User: The target is a eukaryotic deoxyuridine 5'-triphosphate nucleotidohydrolase: MTSETVAPDNSTISSPPAKRVKTTTMEAPPTLQIKKLSEKGRLPTRGSEFAAGYDIYSAHDTTIPARGKALVDTDISMAVPAGTYGRIAPRSGLASKHFIDTGAGVIDADYRGQVKVLLFNHNDSDFQIKEGDRIAQLILERIYTPEVVEVQELEESVRGAGGFGSTG

The starting design is a 71-residue minibinder: DPVLAEYSRPGGRRRFREFLRLYRRYRREHGDDDDIEEGLSPSQRRFYEAMKRAALEMEAEDEAARRRRAQ

A model of the two together, with the target as the first chain:
């Protein structure tokens, strides 16, 4: 349940001194590992402590033609933490002010190819991207993939069949 | 598949339709663009193929409607 309203309260759940960290064994802290594929690759960065995602940078000058598309190189690859996937999402400024949007981009935890950003230009003029520009954001989202089982009946809920509840 | 789930999020169907309009116009003006395909990740390829398939279906529907109107 990745979107539970009751956040895990790690301050009340940790009854033993399980906060022991600083082990260099297989129990690694979650990190976003980045490999630069060239000197132009830049590490993703968060704009603030509360930013939902990491800025993703273009490694090259690129023009997105009017009403067209481009596949923009980042010259990085990454290993997203296990139990998550990376989502390439639009930056709000590009989307709202310049009508630049991303094609769906998911980085599975085992993908090791270059991260490339597919951008669409909804404007009637060419859009210039310069090396080092922020072209998208990366959002790491936790997932769980429980086993699917068929049942003959579902337990009744407070809503019953009253409304199709979307939690996603 | 998280790629397909993204377009089920609020606003995702509208975004997909906007990409589809853009892609159809692009094809009319520049032909099928094959220079991107080798650079796509698996998730990007699934998105791009879905967009291409939807564009072809819409073109067939538009052509059928034009034929009915001309009768």
């Amino acid at each position: 349940m990745t979107s539970e309203t009751v956040a895990p309260d790690n301050s009340t759940i940790s009854s033993p001194p399980a906060k022991r960290v600083k082990t260099t064994t297989m129990e690694a802290p979650p990190t976003l590992q980045i490999k630069k594929l060239s000197e132009k690759g830049r590490l993703p960065t968060r704009g603030s402590e509360f930013a939902a995602g990491y800025d993703i940078y273009s490694a090259h000058d690129t023009t997105i033609p009017a009403r067209g598309k481009a596949l923009v190189d980042t010259d990085i690859s990454m290993a997203v933490p296990a139990g998550t996937y990376g989502r390439i999402a639009p930056r709000s400024g590009l989307a709202s002010k310049h009508f630049i949007d991303t094609g769906a981009g998911v980085i599975d935890a085992d993908y090791r190819g270059q991260v490339k950003v597919l951008l669409f230009n909804h404007n009637d003029s060419d859009f210039q991207i310069k090396e080092g520009d922020r072209i998208a954001q990366l959002i790491l989202e936790r997932i769980y993939t429980p086993e699917v089982v068929e049942v003959q009946e579902l337990e009744e809920s407070v809503r019953g069949a009253g409304g199709f509840g979307s939690t996603g | 598949d998280p790629v397909l789930a993204e377009y089920s999020r609020p606003g995702g169907r509208r975004r997909f339709r906007e990409f589809l309009r853009l892609y159809r116009r692009y094809r009319r003006e520049h032909g099928d663009d094959d220079d991107i395909e080798e650079g796509l990740s698996p998730s990007q390829r699934r998105f791009y193929e879905a967009m291409k398939r939807a564009a072809l279906e819409m073109e067939a529907e538009d052509e059928a409607a034009r034929r009915r109107r001309a009768q």

Where does it sit?

Reply: It lies across target strands and neighboring loops. Its first and third helices cover a patch formed by the target's Gly103, Ala104, Leu118 and Phe120. Its second helix meets Lys69 and Leu71, while its N-terminal loop runs past Val106 toward Arg87 and Glu141. All structures and binding effects here are computed predictions, not experimental measurements.

User: What does L40F do? Binder Leu40, in the loop before the third helix, rests on the target's Leu71.

Reply: It is predicted to improve binding greatly. Phe40 keeps Leu71 and also reaches the target's Leu118, so the larger ring probably covers this hydrophobic surface more fully. This mutant becomes the working design.

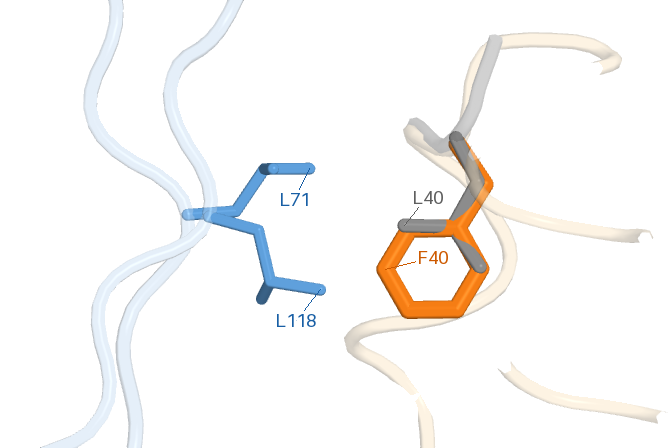
L40F beside target Leu71 and Leu118, with the old side chain gray, the new one orange and target residues blue. Only one of the repeated predictions is pictured each time, with dashes for its possible hydrogen bonds; the text follows the consensus of the predictions, so the two can differ.

User: And L22N? Leu22, in the binder's first helix, lies against target Arg67, Phe120 and His122.

Reply: The calculation disfavors it. Asn22 stays against Arg67 and hydrogen-bonds to His122, but leaves Phe120. Binder Arg15 and Phe19 also lose contacts, and new polar interactions elsewhere apparently fail to compensate. Leu22 stays.

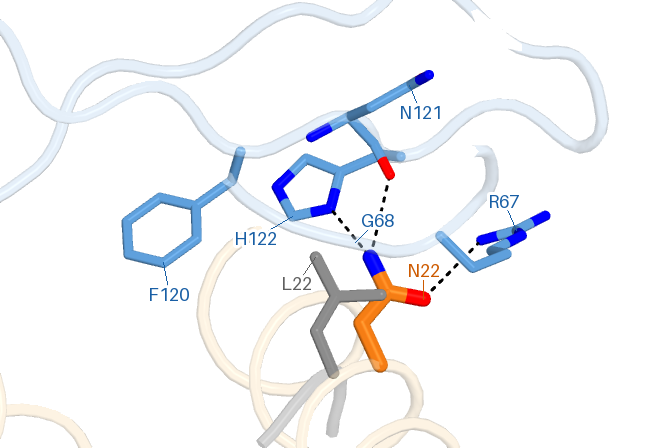
L22N near target Arg67, Phe120 and His122.

User: What about V3L/R15G? Val3, in the N-terminal loop, touches target Val106. Arg15, in the first helix, forms a salt bridge with target Asp101 and a hydrogen bond to the Thr102 backbone.

Reply: The pair is predicted to be severely damaging, and no reliable placement of the binder emerges. Glycine cannot make either arginine interaction and tends to loosen helices. That is a plausible cause, though V3L may contribute.

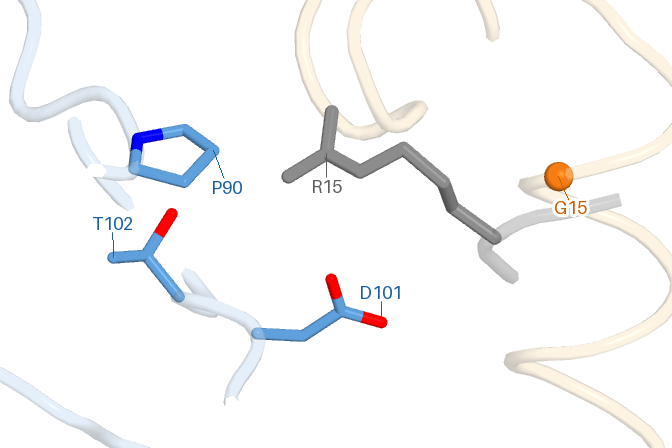
R15G with target Pro90, Asp101 and Thr102.

User: Arg46, in the binder's third helix, only grazes target Asp108. How does R46L fare?

Reply: It is computed to be unfavorable. Leu46 finds no lasting partner on the target. A positive charge near Asp108 may help, but so faint a contact explains little.

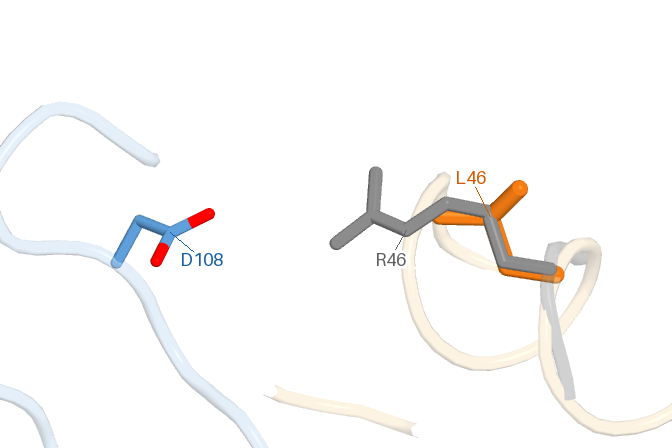
R46L near target Asp108.

User: What happens with F47L? Phe47, in the same helix, covers target Gly103, Ala104, Leu118 and Phe120.

Reply: This is predicted to impair binding severely, leaving the binder's position uncertain. Glycine and alanine present a shallow surface that a broad ring can lie on, and leucine is probably too small to span it along with the neighboring hydrophobic side chains.

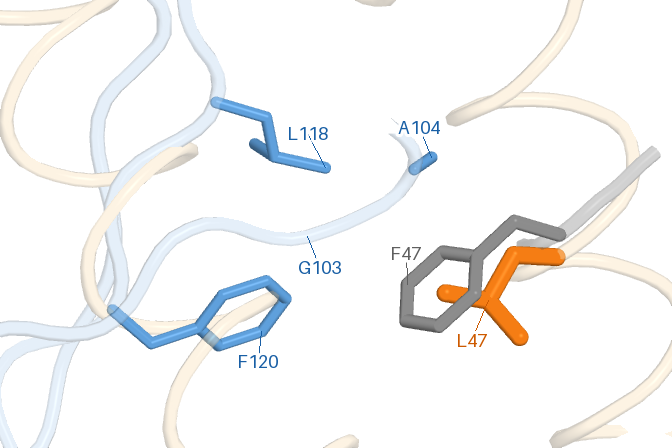
F47L, overlaid on the earlier pose, with target Gly103, Ala104, Leu118 and Phe120.

User: Consider Y7F/P42A. Tyr7, in the N-terminal loop, hydrogen-bonds to the backbone of target Ala104. Pro42, at the start of the third helix, rests on target Tyr111.

Reply: This mutant is predicted to be deleterious. Neither new residue holds a steady contact, and binder Phe47 loses Leu118, although Phe19 picks up Thr102. Removing the tyrosine hydroxyl could be responsible, but the two replacements cannot be separated.

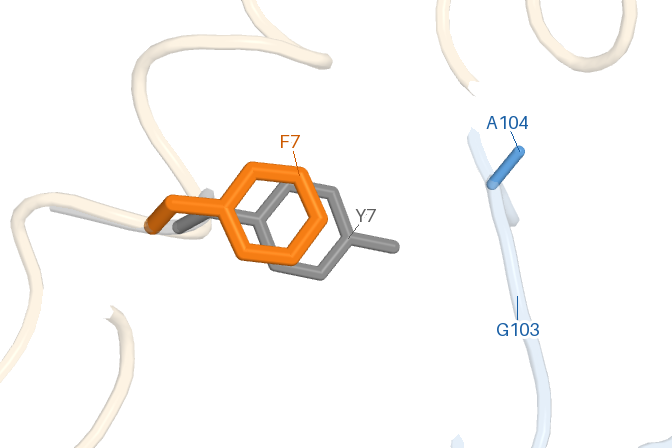
Y7F beside target Gly103 and Ala104.

User: What does F40P do to the loop residue covering target Leu71 and Leu118?

Reply: It is strongly disfavored by the calculation, which cannot settle on a bound arrangement. Proline has much less reach than phenylalanine and constrains the backbone, so it probably uncovers both leucines and may distort the loop.

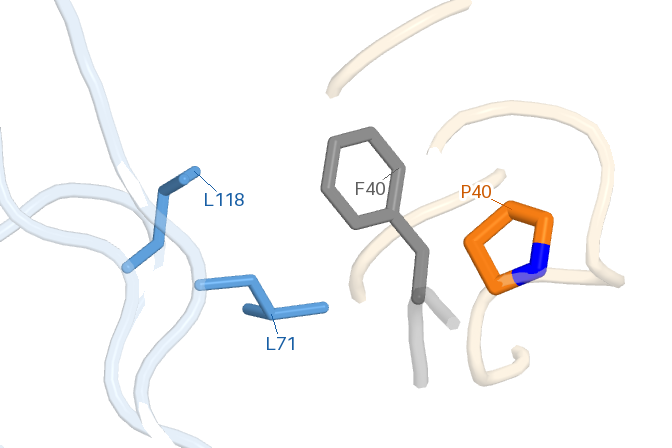
F40P, overlaid on the earlier pose, with target Leu71 and Leu118.

User: And L22K/G39A? Leu22 contacts target Arg67, Phe120 and His122, while Gly39, ending the second helix, brushes target Leu71 and Lys116.

Reply: Together they are computed to be highly unfavorable, with no dependable model of the complex. Lysine would bring a positive charge close to Arg67, and alanine might crowd the turn out of the helix. Either could account for it.

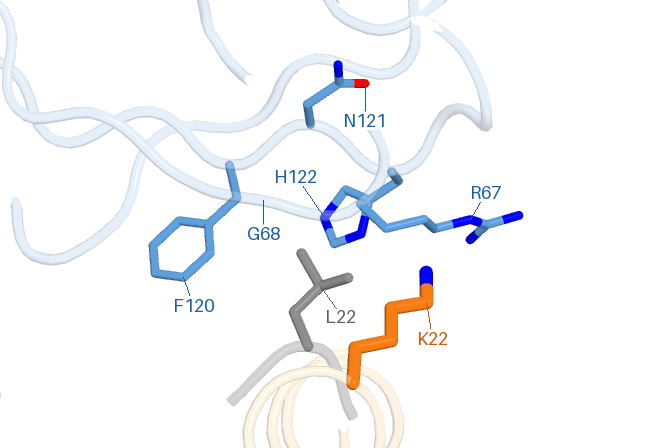
L22K, overlaid on the earlier pose, with target Arg67, Phe120 and His122.

User: How about F19I/M58E? Phe19, in the first helix, touches target Asp101, Gly103, Phe120 and His122. Met58, in the third, has no regular contact with the target.

Reply: The pair is predicted to be beneficial. Ile19 touches only Phe120, and Glu58 stays off the interface. Binder Tyr7 gains a hydrogen bond to the Thr102 backbone, while Val3 leaves Val106. The smaller isoleucine may give Tyr7 room, and glutamate may suit an exposed position, but neither can be credited alone. Both enter the working design.

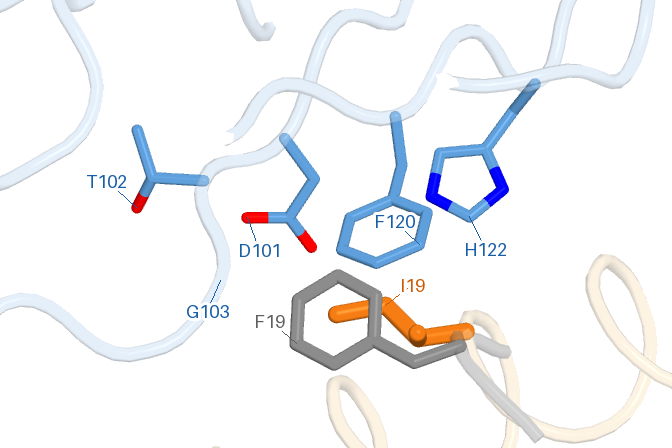
F19I with target Asp101, Gly103, Phe120 and His122.

User: Tyr48, in the third helix, lies against target Lys69. What is the effect of Y48L?

Reply: It is predicted to be very damaging. Leu48 makes no persistent contact, the binder shifts, and its Ile36 loses target Lys69, Ala70 and Leu71. The tyrosine seems to brace this whole edge of the interface.

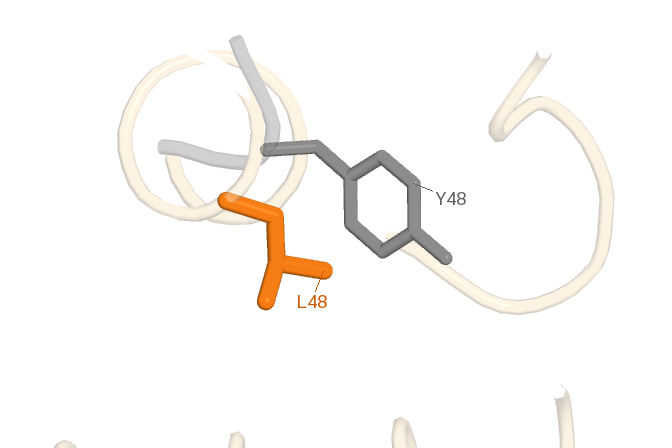
Y48L, with the old binder laid onto the new pose.

User: What about Y7T? Tyr7 now hydrogen-bonds to the backbone at target Thr102 and Ala104.

Reply: The calculation disfavors it. Thr7 has no steady partner, and a new bond from binder Glu6 to the Ala104 backbone does not appear to make up for that. Threonine has a hydroxyl too, but is probably too short to deliver it.

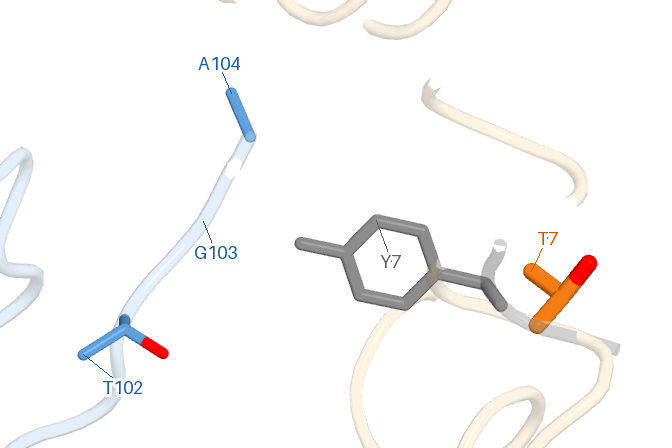
Y7T with target Thr102, Gly103 and Ala104.

User: And R9T? Arg9, in the same loop, hydrogen-bonds to target Tyr85, forms a salt bridge with Glu141 and lies against the like-charged Arg87.

Reply: It is predicted to impair binding sharply, and the binder has no well-defined placement. Threonine lacks both the length and the charge to pair with Glu141. Arginine's interactions presumably outweigh any repulsion from Arg87.

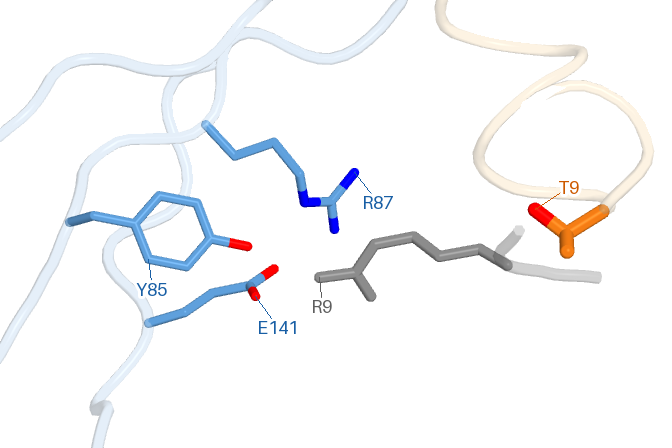
R9T, overlaid on the earlier pose, with target Tyr85, Arg87 and Glu141.

User: How does Y48F fare, given that Tyr48 rests on target Lys69?

Reply: It is computed to be unfavorable, though less so than leucine. Phe48 still lies against Lys69, which suggests that the ring does much of the work and the hydroxyl adds something, perhaps a polar interaction with the lysine's tip.

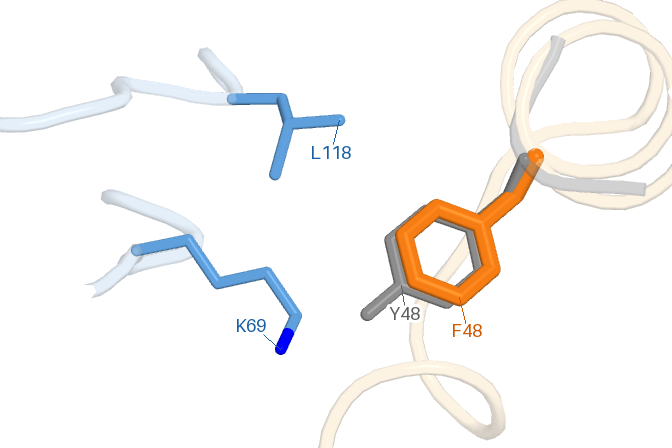
Y48F with target Lys69 and Leu118.

User: What does L22T do? Leu22 still touches target Arg67, Phe120 and His122.

Reply: It is predicted to be advantageous and joins the working design. Thr22 gives up Phe120 but keeps Arg67 and His122, adding a hydrogen bond to the histidine. Binder Glu18 now meets His122 and Tyr26 meets Arg67, while Pro42 eases off Tyr111.

Asparagine makes a His122 bond too, so that alone is no explanation. Threonine's compact, partly nonpolar shape may let the helix settle closer. The neighbor also differs: Ile19 here, Phe19 in the asparagine mutant.

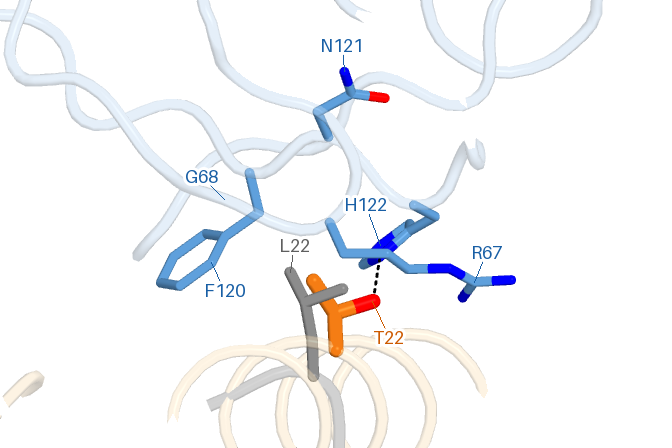
L22T with target Arg67, Phe120 and His122.

User: Met51, in the third helix, touches target Phe120. What about M51F?

Reply: It is predicted to be strongly deleterious. Phe51 still touches Phe120, so the contacts do not reveal why. A rigid ring may fit poorly where flexible methionine can adapt.

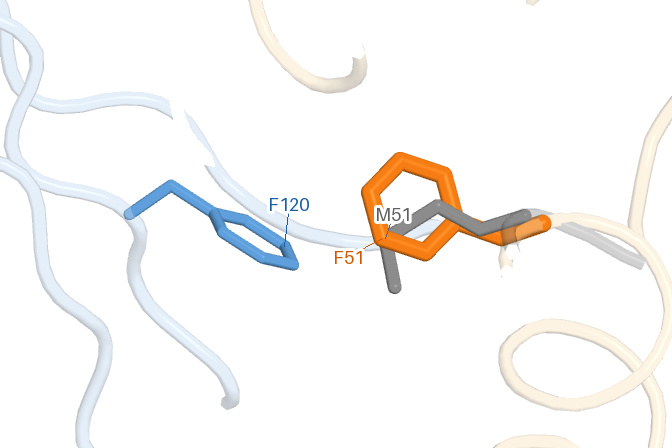
M51F beside target Phe120.

User: And P42R/Y48F? Pro42 now only skims target Tyr111, while Tyr48 lies against Lys69 and hydrogen-bonds to it.

Reply: The calculation heavily disfavors this pair. Arg42 merely brushes target Asp108, and Phe48 keeps the packing without the hydrogen bond. The predicted loss exceeds that of Y48F alone, hinting that replacing proline at the helix start adds a cost, although the working design differs between the two comparisons.

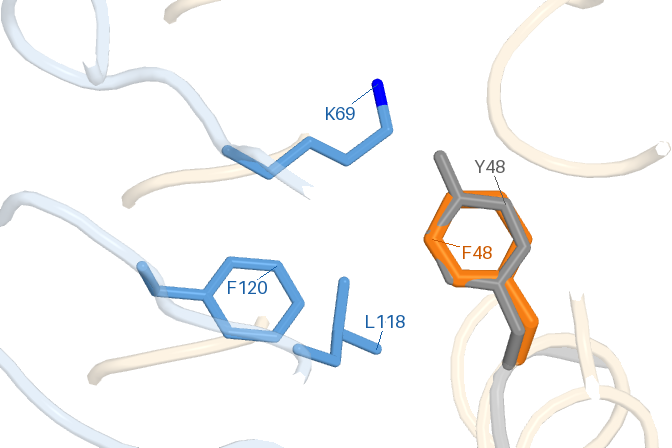
Y48F with target Lys69, Leu118 and Phe120.

User: What about H30N? His30, in the first helix, has no consistent target contact.

Reply: It is predicted to be neutral. Asn30 also stays clear of the target, which probably explains the indifference, although binder Arg15 loses its bond to the Thr102 backbone. The working design keeps His30.

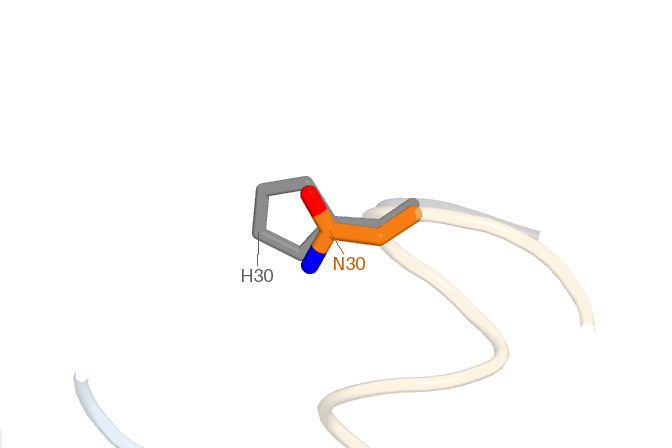
H30N on the binder.

User: How does V3F/P42V fare? Val3 now grazes target Ala104, and Pro42 grazes Tyr111.

Reply: It is computed to be very unfavorable, yielding no trustworthy bound structure. Such light contacts do not explain so large an effect. The ring may crowd the N-terminal loop, or valine may start the helix less well than proline.

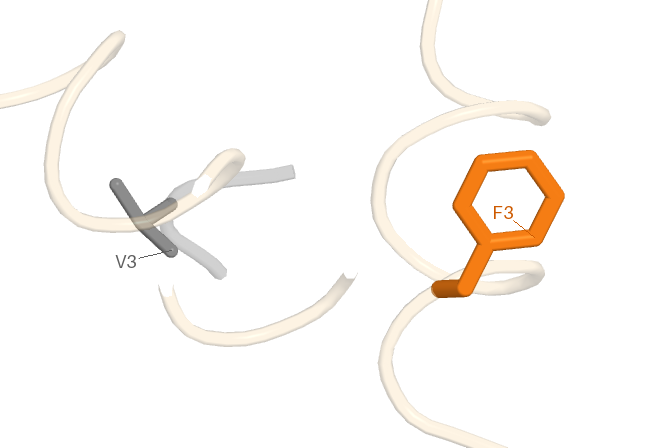
V3F, overlaid on the earlier pose.

User: Which design is best overall?

Reply: The one carrying F19I/L22T/L40F/M58E. It is predicted to bind far better than the starting design, and its interface is modelled with confidence.

Its sequence is: DPVLAEYSRPGGRRRFREILRTYRRYRREHGDDDDIEEGFSPSQRRFYEAMKRAALEEEAEDEAARRRRAQ

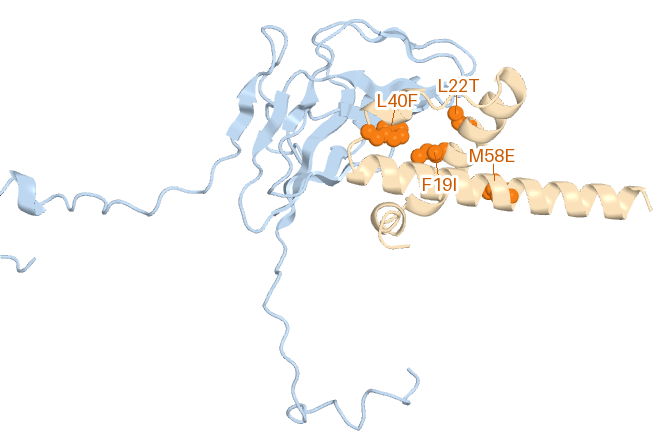
The final complex, with the target pale blue, the binder pale orange and side chains that differ from the start as orange spheres.

User: What does this target want from a binder?

Reply: The predictions favor aromatic rings on its hydrophobic surface: binder Phe47 over target Gly103, Ala104, Leu118 and Phe120, and binder Phe40 over Leu71 and Leu118. Around target Phe120 they favor flexible Met51 over a ring, and accommodate Ile19, whose benefit is seen only together with Glu58.

At the edges, they favor polar groups with the right reach. Binder Tyr7 bonds to the Thr102 and Ala104 backbone, Arg9 pairs with Glu141, Tyr48 supplies both ring and hydroxyl to Lys69, and compact Thr22 meets Arg67 and His122. Binder Arg15, paired with Asp101, also looks worth keeping, though it is never replaced alone.

The predictions argue against smaller side chains at binder positions 7, 9, 47 and 48, proline at 40, asparagine at 22, leucine at 46 and phenylalanine at 48 or 51. Lysine at 22 and replacements of Val3, Gly39 or Pro42 are suspect too, but the evidence against them comes only from double mutants.